An aspartate in a loop of the target, zebrafish WD repeat domain-containing protein 83 (wdr83), is the landmark of this site. The starting binder, a 123-residue nanobody, hydrogen bonds to it through both the backbone and the side chains of CDR2.

Target: MAFPQPRPQAPQLPQHLWRTVDCQQGAVRAVRFNADGNYLLTCGSDKSLKLWSVSRGTLLKTYSGHGYEVLDADGSYDNSQLCSCSSDKTVILWDVASGQVTRKLRGHAGKVNCVQFNEEATVMLSGSIDGTVRCWDTRSRRMEPIQILDESQDGISSLKVSEHELLTGSVDGRVRRYDLRMGQLQVDYIGSPITCVCFSRDGQCTLSSSLDSTVRLLDKSTGEMLGEYSGHVNKGYKLDCCLTDKDTHVLSCSEDGHVYYWDLVEGSLTLKLPVGKAVVQSLSFHPTEPRLLTSMEGRVQVWGAEPEDAAENES

Starting nanobody: QVQLVETGGGLVQPGGSLRLSCTASGFTFSEYWMNWVRQAPGKGLEWLSGISYSGGSTSYADSVKGRFTISRDNAKNTLYLQMNSLQPDDTAVYFCARSEWYGDSHLGYFDYWGQGTQVTVSS

This is the structural model for those sequences.
């Protein structure tokens, strides 16, 4: 039988290294695209948050104000504000342009693992090892949360907001989805400490990673497991997972220095991307293009679907 | 400055029970996973059990599952191991160990260890 022609690589997967950035922030605990994908945020164990240009690979601004490691960050849709959270138990709202702290919000009783704006950037949501999610009004001078969600039986590891829904992952082995308009809660029991959660791009599925080295895709409305992805190593770190820009593949960080790609539908391993020889701690997928950020120790790398020389030469 | 001190070891007859304690100081106890590890005479280290920040998750090695129970009291900065149905091959030095994020037997992720307490199971 003749070999088939090389496929034109129907899935455009980021596997070509475009850029390496040495962030000089100690370990980079989280790396995040901003809403339009033109900028990236790096959360340093040295207590700093940094904003970078993705295309140029250059540092734009450093945000200093946390007393311990920065664990997560998010940018507002209009690029005017940042939020961050830290082992210092605070959430900070920053003005992007000035670099100044707009508000430093206290109240969590433990490290704050995750933070995100809602779509309109009128609310920040934060999740802590104290087992609470706290909702903060970005426009008010009040220092109190407008809502506290305390359903979890242990720490919150990850949260994501989509429209009027909040998805949380807890160390208690449960994924929780809150309908913030209707006040309803759906709980899916995974059975192992959750490290990351996200929605599918079409909003019909949820994805979770857990310390049993397994990523799971669930139907949002029924809670049925649609897919299960394994072979990577996730046993002792809060590692990220995500879906590609078009929901074709599932990705996970791994403690073995790779990013794993699985076909969403078939569940088969498509690519085992070698990032390095240490734990790949964090990843972020571009909102609309096949572009990936990875962090490993103090280094962030930008990956594209084509060699960078080919992309640059189009002009 | 980080200290972990184990107590509660001793001599016990086969089939007996002991409760080990580990008192923590020099750090915020509730911000870490805690673990029990043992070392039998002439053997390597064996991870036994781990517990999450407030106890929402626990895990056990197969060798002790069903006989040992890990717990913690964050108000007292104390980790516990209840050991039931002890057998002579449970004879070891028992250590408590701290980790930032751990639910499995990767011993290299423990950044601070106690000095250990001796448990001897003998008639």
């Amino acid at each position: 039988m003749a070999f088939p022609q090389p496929r034109p690589q129907a899935p455009q997967l980021p596997q070509h290294l475009w850029r390496t950035v040495d962030c000089q922030q100690g370990a980079v605990r989280a790396v995040r695209f901003n809403a339009d994908g033109n900028y990236l945020l790096t959360c340093g164990s040295d207590k700093s948050l940094k904003l970078w240009s993705v295309s140029r690979g250059t540092l734009l601004k450093t945000y200093s104000g946390h007393g311990y490691e920065v664990l997560d960050a998010d940018g507002s849709y209009d690029n005017s504000q940042l939020c961050s959270c830290s082992s210092d138990k605070t959430v900070i709202l920053w003005d992007v342009a000035s670099g100044q702290v707009t508000r430093k919000l206290r109240g969590h009783a433990g490290k704050v693992n995750c933070v995100q704006f809602n779509e309109e950037a009128t609310v920040m949501l934060s999740g802590s090892i104290d087992g609470t999610v706290r909702c903060w009004d970005t426009r008010s001078r009040r220092m109190e949360p407008i809502q506290i969600l305390d359903e979890s039986q242990d720490g919150i590891s990850s949260l994501k907001v989509s429209e009027h829904e909040l998805l949380t992952g807890s160390v208690d082995g449960r994924v929780r989805r809150y309908d913030l308009r209707m006040g309803q809660l759906q709980v899916d029991y995974i059975g192992s400490p959750i490290t990351c959660v996200c929605f599918s791009r079409d909003g019909q599925c949820t994805l979770s990673s857990s310390l049993d080295s397994t990523v799971r895709l669930l139907d949002k409305s029924t809670g049925e497991m649609l897919g299960e992805y394994s072979g990577h190593v996730n046993k002792g770190y809060k590692l990220d997972c995500c879906l590609t820009d078009k929901d074709t593949h599932v990705l996970s960080c791994s403690e073995d220095g790779h990013v794993y790609y699985w076909d969403l539908v078939e569940g088969s391993l498509t690519l085992k991307l070698p990032v390095g020889k240490a734990v790949v701690q964090s990843l972020s997928f571009h909102p609309t293009e096949p572009r990936l950020l990875t962090s490993m120790e103090g280094r962030v790398q930008v990956w594209g679907a084509e060699p960078e020389d080919a992309a640059e030469n189009e002009s | 400055q980080v200290q972990l001190v184990e107590t509660g070891g001793g001599l016990v007859q086969p089939g007996g029970s002991l409760r080990l304690s580990c008192t923590a100081s020099g750090f915020t106890f509730s911000e870490y996973w805690m673990n029990w590890v043992r070392q039998a005479p002439g053997k390597g280290l064996e991870w036994l059990s781990g517990i999450s920040y407030s106890g929402g998750s626990t895990s056990y090695a197969d060798s002790v599952k069903g006989r040992f129970t890990i717990s913690r009291d964050n108000a007292k900065n104390t980790l516990y191991l209840q050991m039931n149905s002890l057998q002579p091959d449970d004879t070891a030095v028992y250590f408590c160990a701290r980790s930032e994020w751990y639910g499995d037997s990767h011993l290299g992720y423990f950044d601070y260890w106690g000095q250990g307490t001796q448990v001897t199971v003998s008639s």

The structures here are predicted, and every verdict on binding is computed from them, not measured. Numbering runs sequentially along each chain and follows no antibody scheme.

That aspartate is Asp154. The target also offers nonpolar surface at Ile129, Val171, Pro193 and Leu211, positive charges at Arg29 and Lys111, and a loop carrying Gly236, Tyr237 and Lys238. At the start, binder Trp101 in CDR3 lies against Val171, Leu211 and that loop, while Glu31 in CDR1 pairs with target Lys89.

## Round 1: CDR1 and CDR2

From what the model says, E31T+Y53S+S54G+G56S+S57Y likely enhances binding greatly, and this variant becomes the current lead. Binder Thr31 gives up the salt bridge to target Lys89 and settles against Ala109, Gly110 and Asp130. In CDR2, Ser53 and Ser56 add hydrogen bonds to target Asp154, Gly54 keeps only its backbone bond there, and Tyr57 rests on target Pro193.

Small hydroxyl side chains are good partners for a carboxylate, which may explain some of the gain. The whole pose shifts, though, and no single mutation can take the credit.

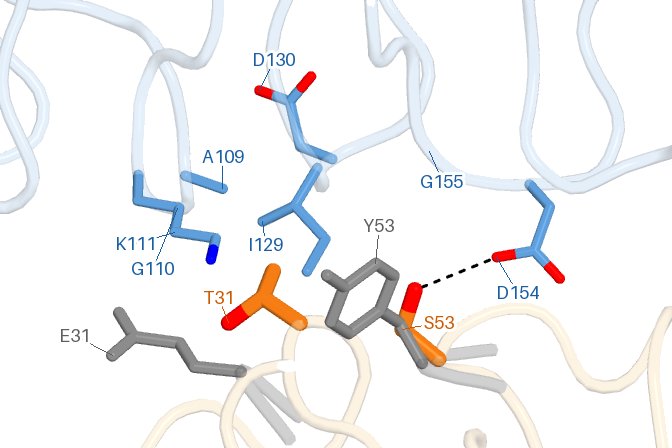
E31T and Y53S near target Ala109, Ile129, Asp130 and Asp154, with old side chains gray, new ones orange and target residues blue. The close-ups each come from a single predicted structure, whose polar contacts are dashed; the discussion ignores those that don't recur across predictions.

## Round 2: positions 31 and 100

The T31E+E100G variant is predicted to engage the target far less strongly than the current lead, so it is dropped. Binder Glu31 recovers its salt bridge to target Lys89 but leaves Ala109, Gly110 and Asp130. In CDR3, Gly100 loses the glutamate's faint contact with target Lys111 and Ile129. Threonine may fit better at 31, or glycine may make CDR3 too flexible. Either way, the restored salt bridge does not compensate.

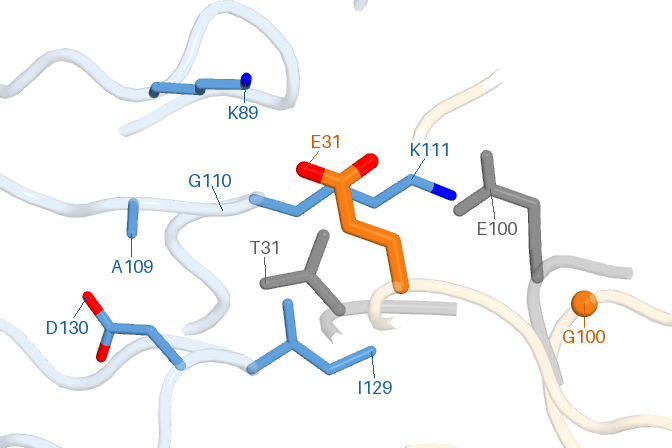
T31E and E100G with target Lys89, Ala109, Lys111 and Ile129.

## Round 3: position 101

The binder is altered by W101I, and its predicted grip loosens slightly. Trp101 leans on target Val171, whereas isoleucine only grazes target Lys111. The smaller, branched side chain probably cannot reach the same nonpolar surface. The current lead keeps its tryptophan.

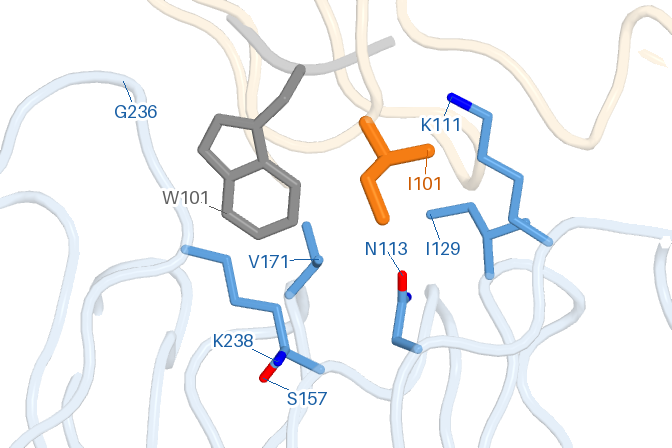
W101I with target Lys111, Ile129 and Val171.

## Round 4: positions 56, 103 and 104

Given S56T+G103W+D104E, the binder is expected to bind slightly better, and all three mutations are carried forward. Thr56 preserves the hydrogen bonds to target Asp154 and adds packing against Gln153. In CDR3, Trp103 meets target Tyr237, where glycine had only brushed Gly236. Binder position 104 makes no steady contact before or after. The added packing is a plausible source of the small gain.

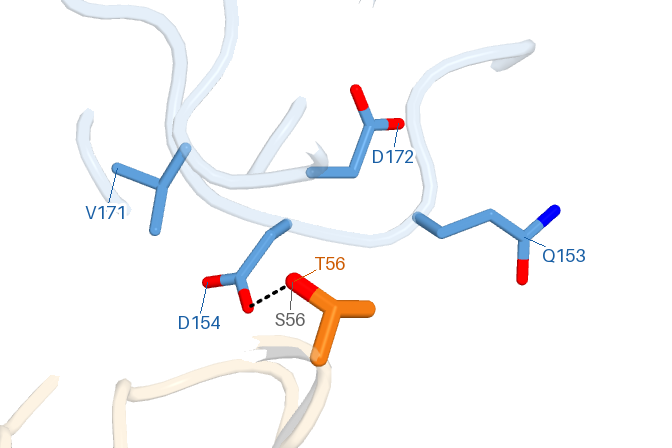
S56T beside target Gln153, Asp154, Val171 and Asp172.

## Round 5: positions 56, 100 and 106

According to the model, T56S+E100P+H106P likely diminishes binding sharply, and the current lead stands. Binder Glu100 has both a backbone hydrogen bond and a salt bridge to target Lys111 in that lead, and proline loses them. Ser56 loses target Gln153, and Pro106 loses a light touch on target Tyr237. Binder Trp33 and Trp101 also come off target Val171 as Tyr102 moves onto it. The prolines may be reshaping CDR3, but this round cannot separate the causes.

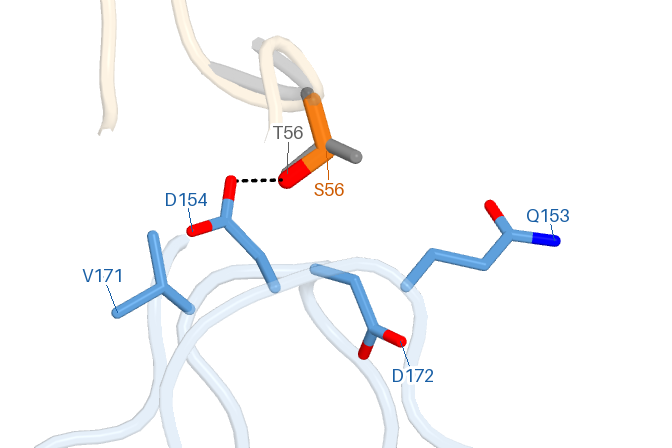
T56S beside target Gln153, Asp154, Val171 and Asp172.

## Round 6: position 53

The S53N variant is computed to engage the target less strongly than the current lead, so serine stays. Asparagine still hydrogen bonds to target Asp154, and it adds packing on Ile129 and a bond to that residue's backbone. These contacts do not explain the loss, although a larger amide could cost more to desolvate and fit into CDR2.

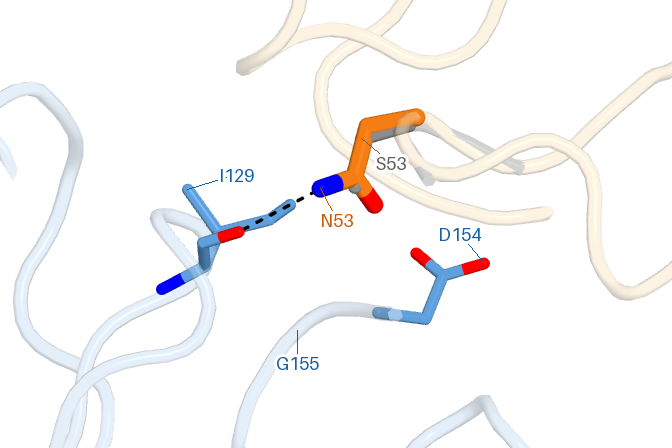
S53N with target Ile129, Asp154 and Gly155.

## Round 7: positions 30, 105 and 106

With S30R+S105M+H106F, the binder's modelled grip stays about as it was, and the set is not kept. Arg30 in CDR1 only skims target Ala109 and Asp130, Met105 finds no steady partner, and Phe106 grazes target Tyr237 much as histidine did. Extra bulk seems to add little when it hardly reaches the target.

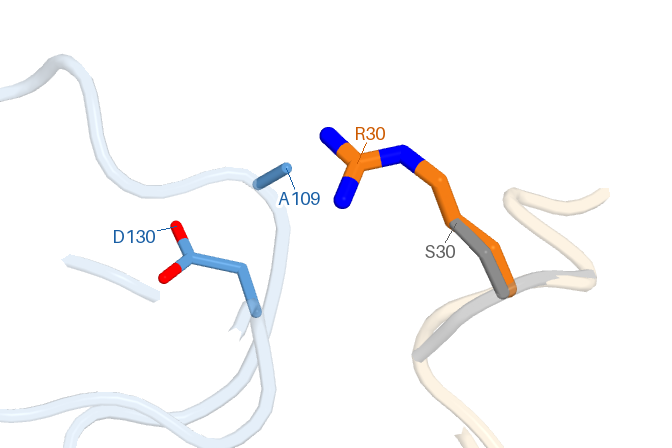
S30R near target Ala109 and Asp130.

## Round 8: positions 102 and 106

If the binder is given Y102E+H106F, it is predicted to bind about the same, so the current lead is unchanged. Binder position 102 leaves target Lys235 to form a salt bridge with Lys111, while Phe106 takes up packing on target Lys235 and Gly236. Binder Trp101 moves from target Val171 to Arg29 and Glu69. The gains and losses may simply cancel.

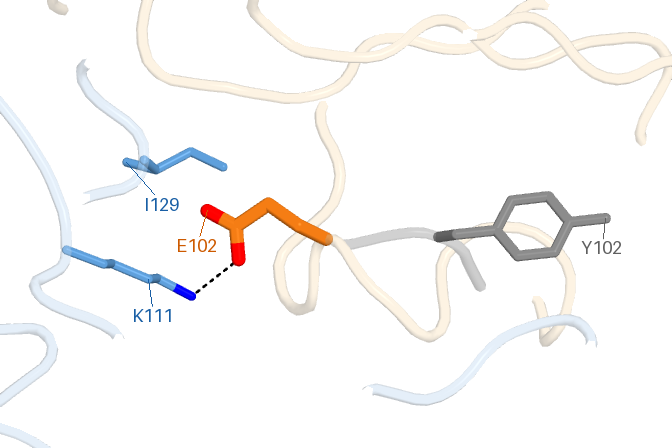
Y102E near target Lys111 and Ile129, with the old binder laid onto the new pose.

## Round 9: positions 30, 101 and 102

The model indicates that S30R+W101D+Y102E likely enhances binding, making this the current lead. Asp101 gives up the tryptophan's contacts with target Val171, Gly236 and Tyr237 and sits just within reach of Lys111. Glu102 moves from target Lys235 to Ile129, and Arg30 remains peripheral. Elsewhere, binder Ser53, Tyr57 and Trp103 gain packing on target Ile129, Leu211 and Ser157, respectively.

Losing Trp101 was slightly costly in round 3, but the binder now has Trp103, which may be taking over its role. Acidic side chains should also suit the surroundings of target Lys111.

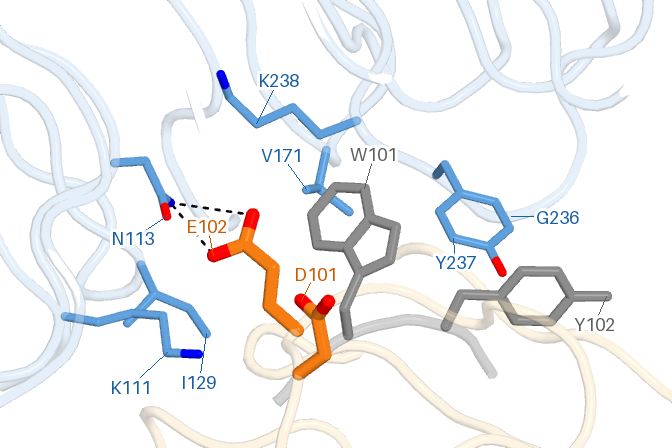
W101D and Y102E with target Lys111, Ile129, Val171 and Tyr237.

## Round 10: positions 99 and 106

The S99L+H106P variant is predicted to engage the target slightly more strongly, and both mutations are kept. Neither CDR3 position makes steady contact before or after, but binder Asp101 gains a salt bridge to target Lys111. The benefit is presumably indirect, through loop shape. It also suggests that Pro106 alone does not account for round 5.

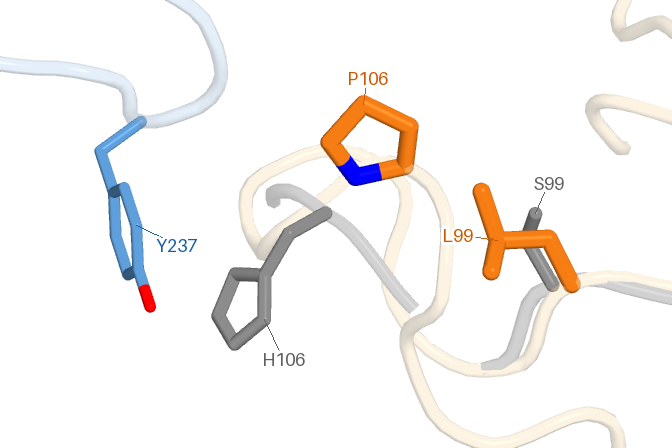
H106P and S99L with target Tyr237.

## Round 11: position 100

The binder is altered by E100P, and its predicted grip is essentially unchanged, so glutamate stays. Glu100 has no steady partner in the current lead, and proline only brushes target Lys111 while nearby CDR3 contacts reshuffle. Unlike in round 5, this position has no salt bridge to lose, which may be why proline is tolerated.

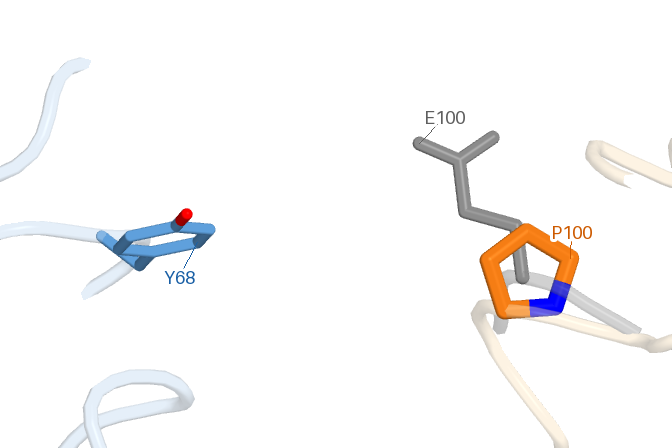
E100P with target Tyr68.

## Round 12: positions 28 and 105

Given T28I+S105M, the binder is expected to bind no differently, and neither mutation is retained. Ile28 in CDR1 sits more firmly on target Ala109, while Met105 swaps a glancing contact with target Tyr237 for one with Gly236. Contacts gained elsewhere may be offset by binder Asp101 losing its salt bridge to target Lys111 and Trp103 leaving target Thr195.

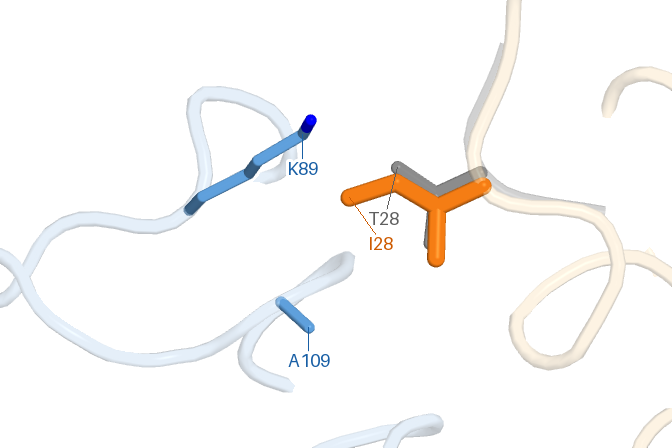
T28I near target Lys89 and Ala109.

## Round 13: position 107

By the model's account, L107S likely has no real effect on binding, and it is not adopted. This CDR3 leucine has no steady contact, whereas serine hydrogen bonds to target Arg29. In possible compensation, binder Asp101 loses its salt bridge to target Lys111, Trp103 leaves target Val171, and Glu104 comes close to the like-charged target Glu255.

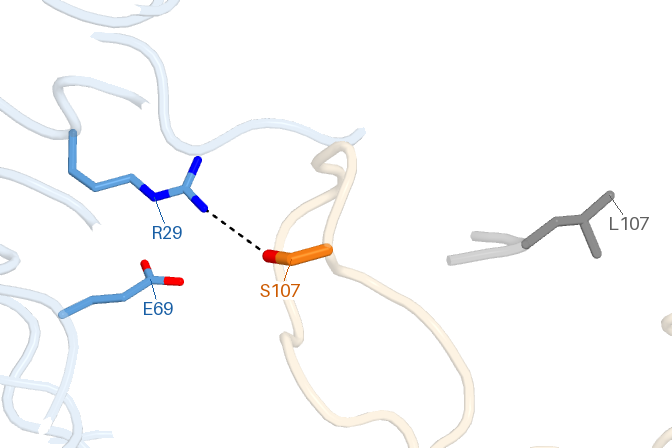
L107S near target Arg29 and Glu69, with the old binder laid onto the new pose.

## Round 14: positions 105 and 107

The S105M+L107S variant is computed to engage the target about as strongly as the current lead, which stays in place. Met105 again just touches target Gly236, and Ser107 now bonds to target Tyr237. A hydrogen bond that changes partners between variants, with no predicted gain in either, is probably worth little.

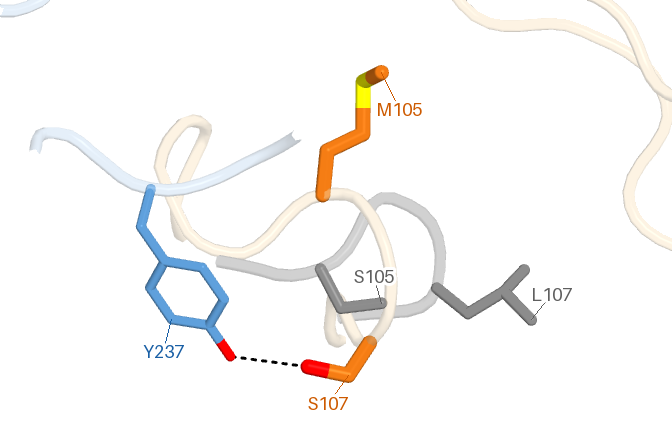
S105M and L107S with target Tyr237.

## Round 15: position 56

The binder is altered by T56Y, and its predicted grip loosens, so threonine stays. Tyrosine keeps the backbone bond to target Asp154 and gains a hydrogen bond to Gln153, but it loses threonine's side-chain bond and packing with Asp154. Its hydroxyl probably sits too far from the backbone to serve the aspartate.

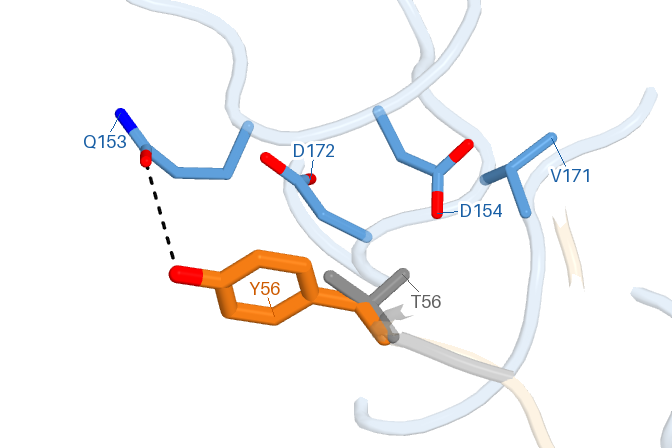
T56Y beside target Gln153, Asp154, Val171 and Asp172.

## What the predictions favor

The best design overall is the one from round 10, which is predicted to bind far better than the start. It carries S30R+E31T+Y53S+S54G+G56T+S57Y+S99L+W101D+Y102E+G103W+D104E+H106P.

Final nanobody: QVQLVETGGGLVQPGGSLRLSCTASGFTFRTYWMNWVRQAPGKGLEWLSGISSGGTYTSYADSVKGRFTISRDNAKNTLYLQMNSLQPDDTAVYFCARLEDEWESPLGYFDYWGQGTQVTVSS

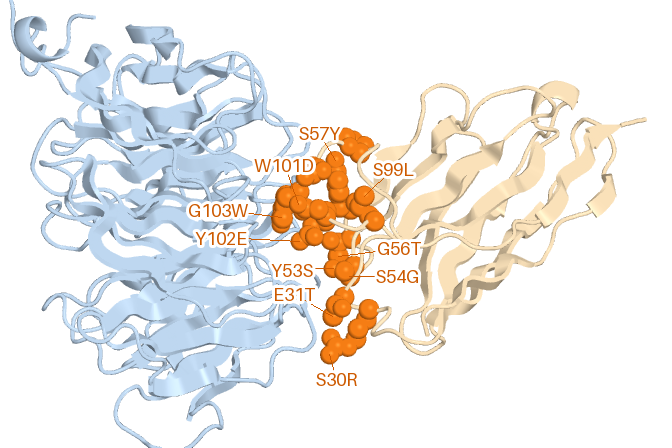
The final complex, with the target pale blue, the binder pale orange and side chains that differ from the start as orange spheres.

The predictions favor a CDR2 of small residues around target Asp154. Binder Ser52, Ser53 and Thr56 supply hydroxyls, while Gly54, Gly55 and Thr56 bond through the backbone. Single mutations support this, since both asparagine at 53 and tyrosine at 56 weaken predicted binding.

They also favor aromatic cover for the nonpolar surface: binder Trp33 on target Val171, Tyr57 on target Pro193 and Leu211, and Trp103 across target Ser157, Val171, Thr195, Leu211, Tyr237 and Lys238. A compact Thr31 fits against target Ala109, Gly110 and Asp130. Acidic CDR3 residues meet the positive charges, with binder Asp101 and Glu102 pairing with target Lys111, and Asp101 and Glu104 with target Arg29, although Asp101 also lies near the like-charged target Glu69. These mutations arrived in groups, so their individual worth is an inference.

Avoid the larger side chains tried at binder positions 53 and 56, the pairing of Glu31 with Gly100, and the T56S+E100P+H106P combination. Expect little from extra contacts at positions 28, 105 and 107, where the variants tried leave predicted binding about the same.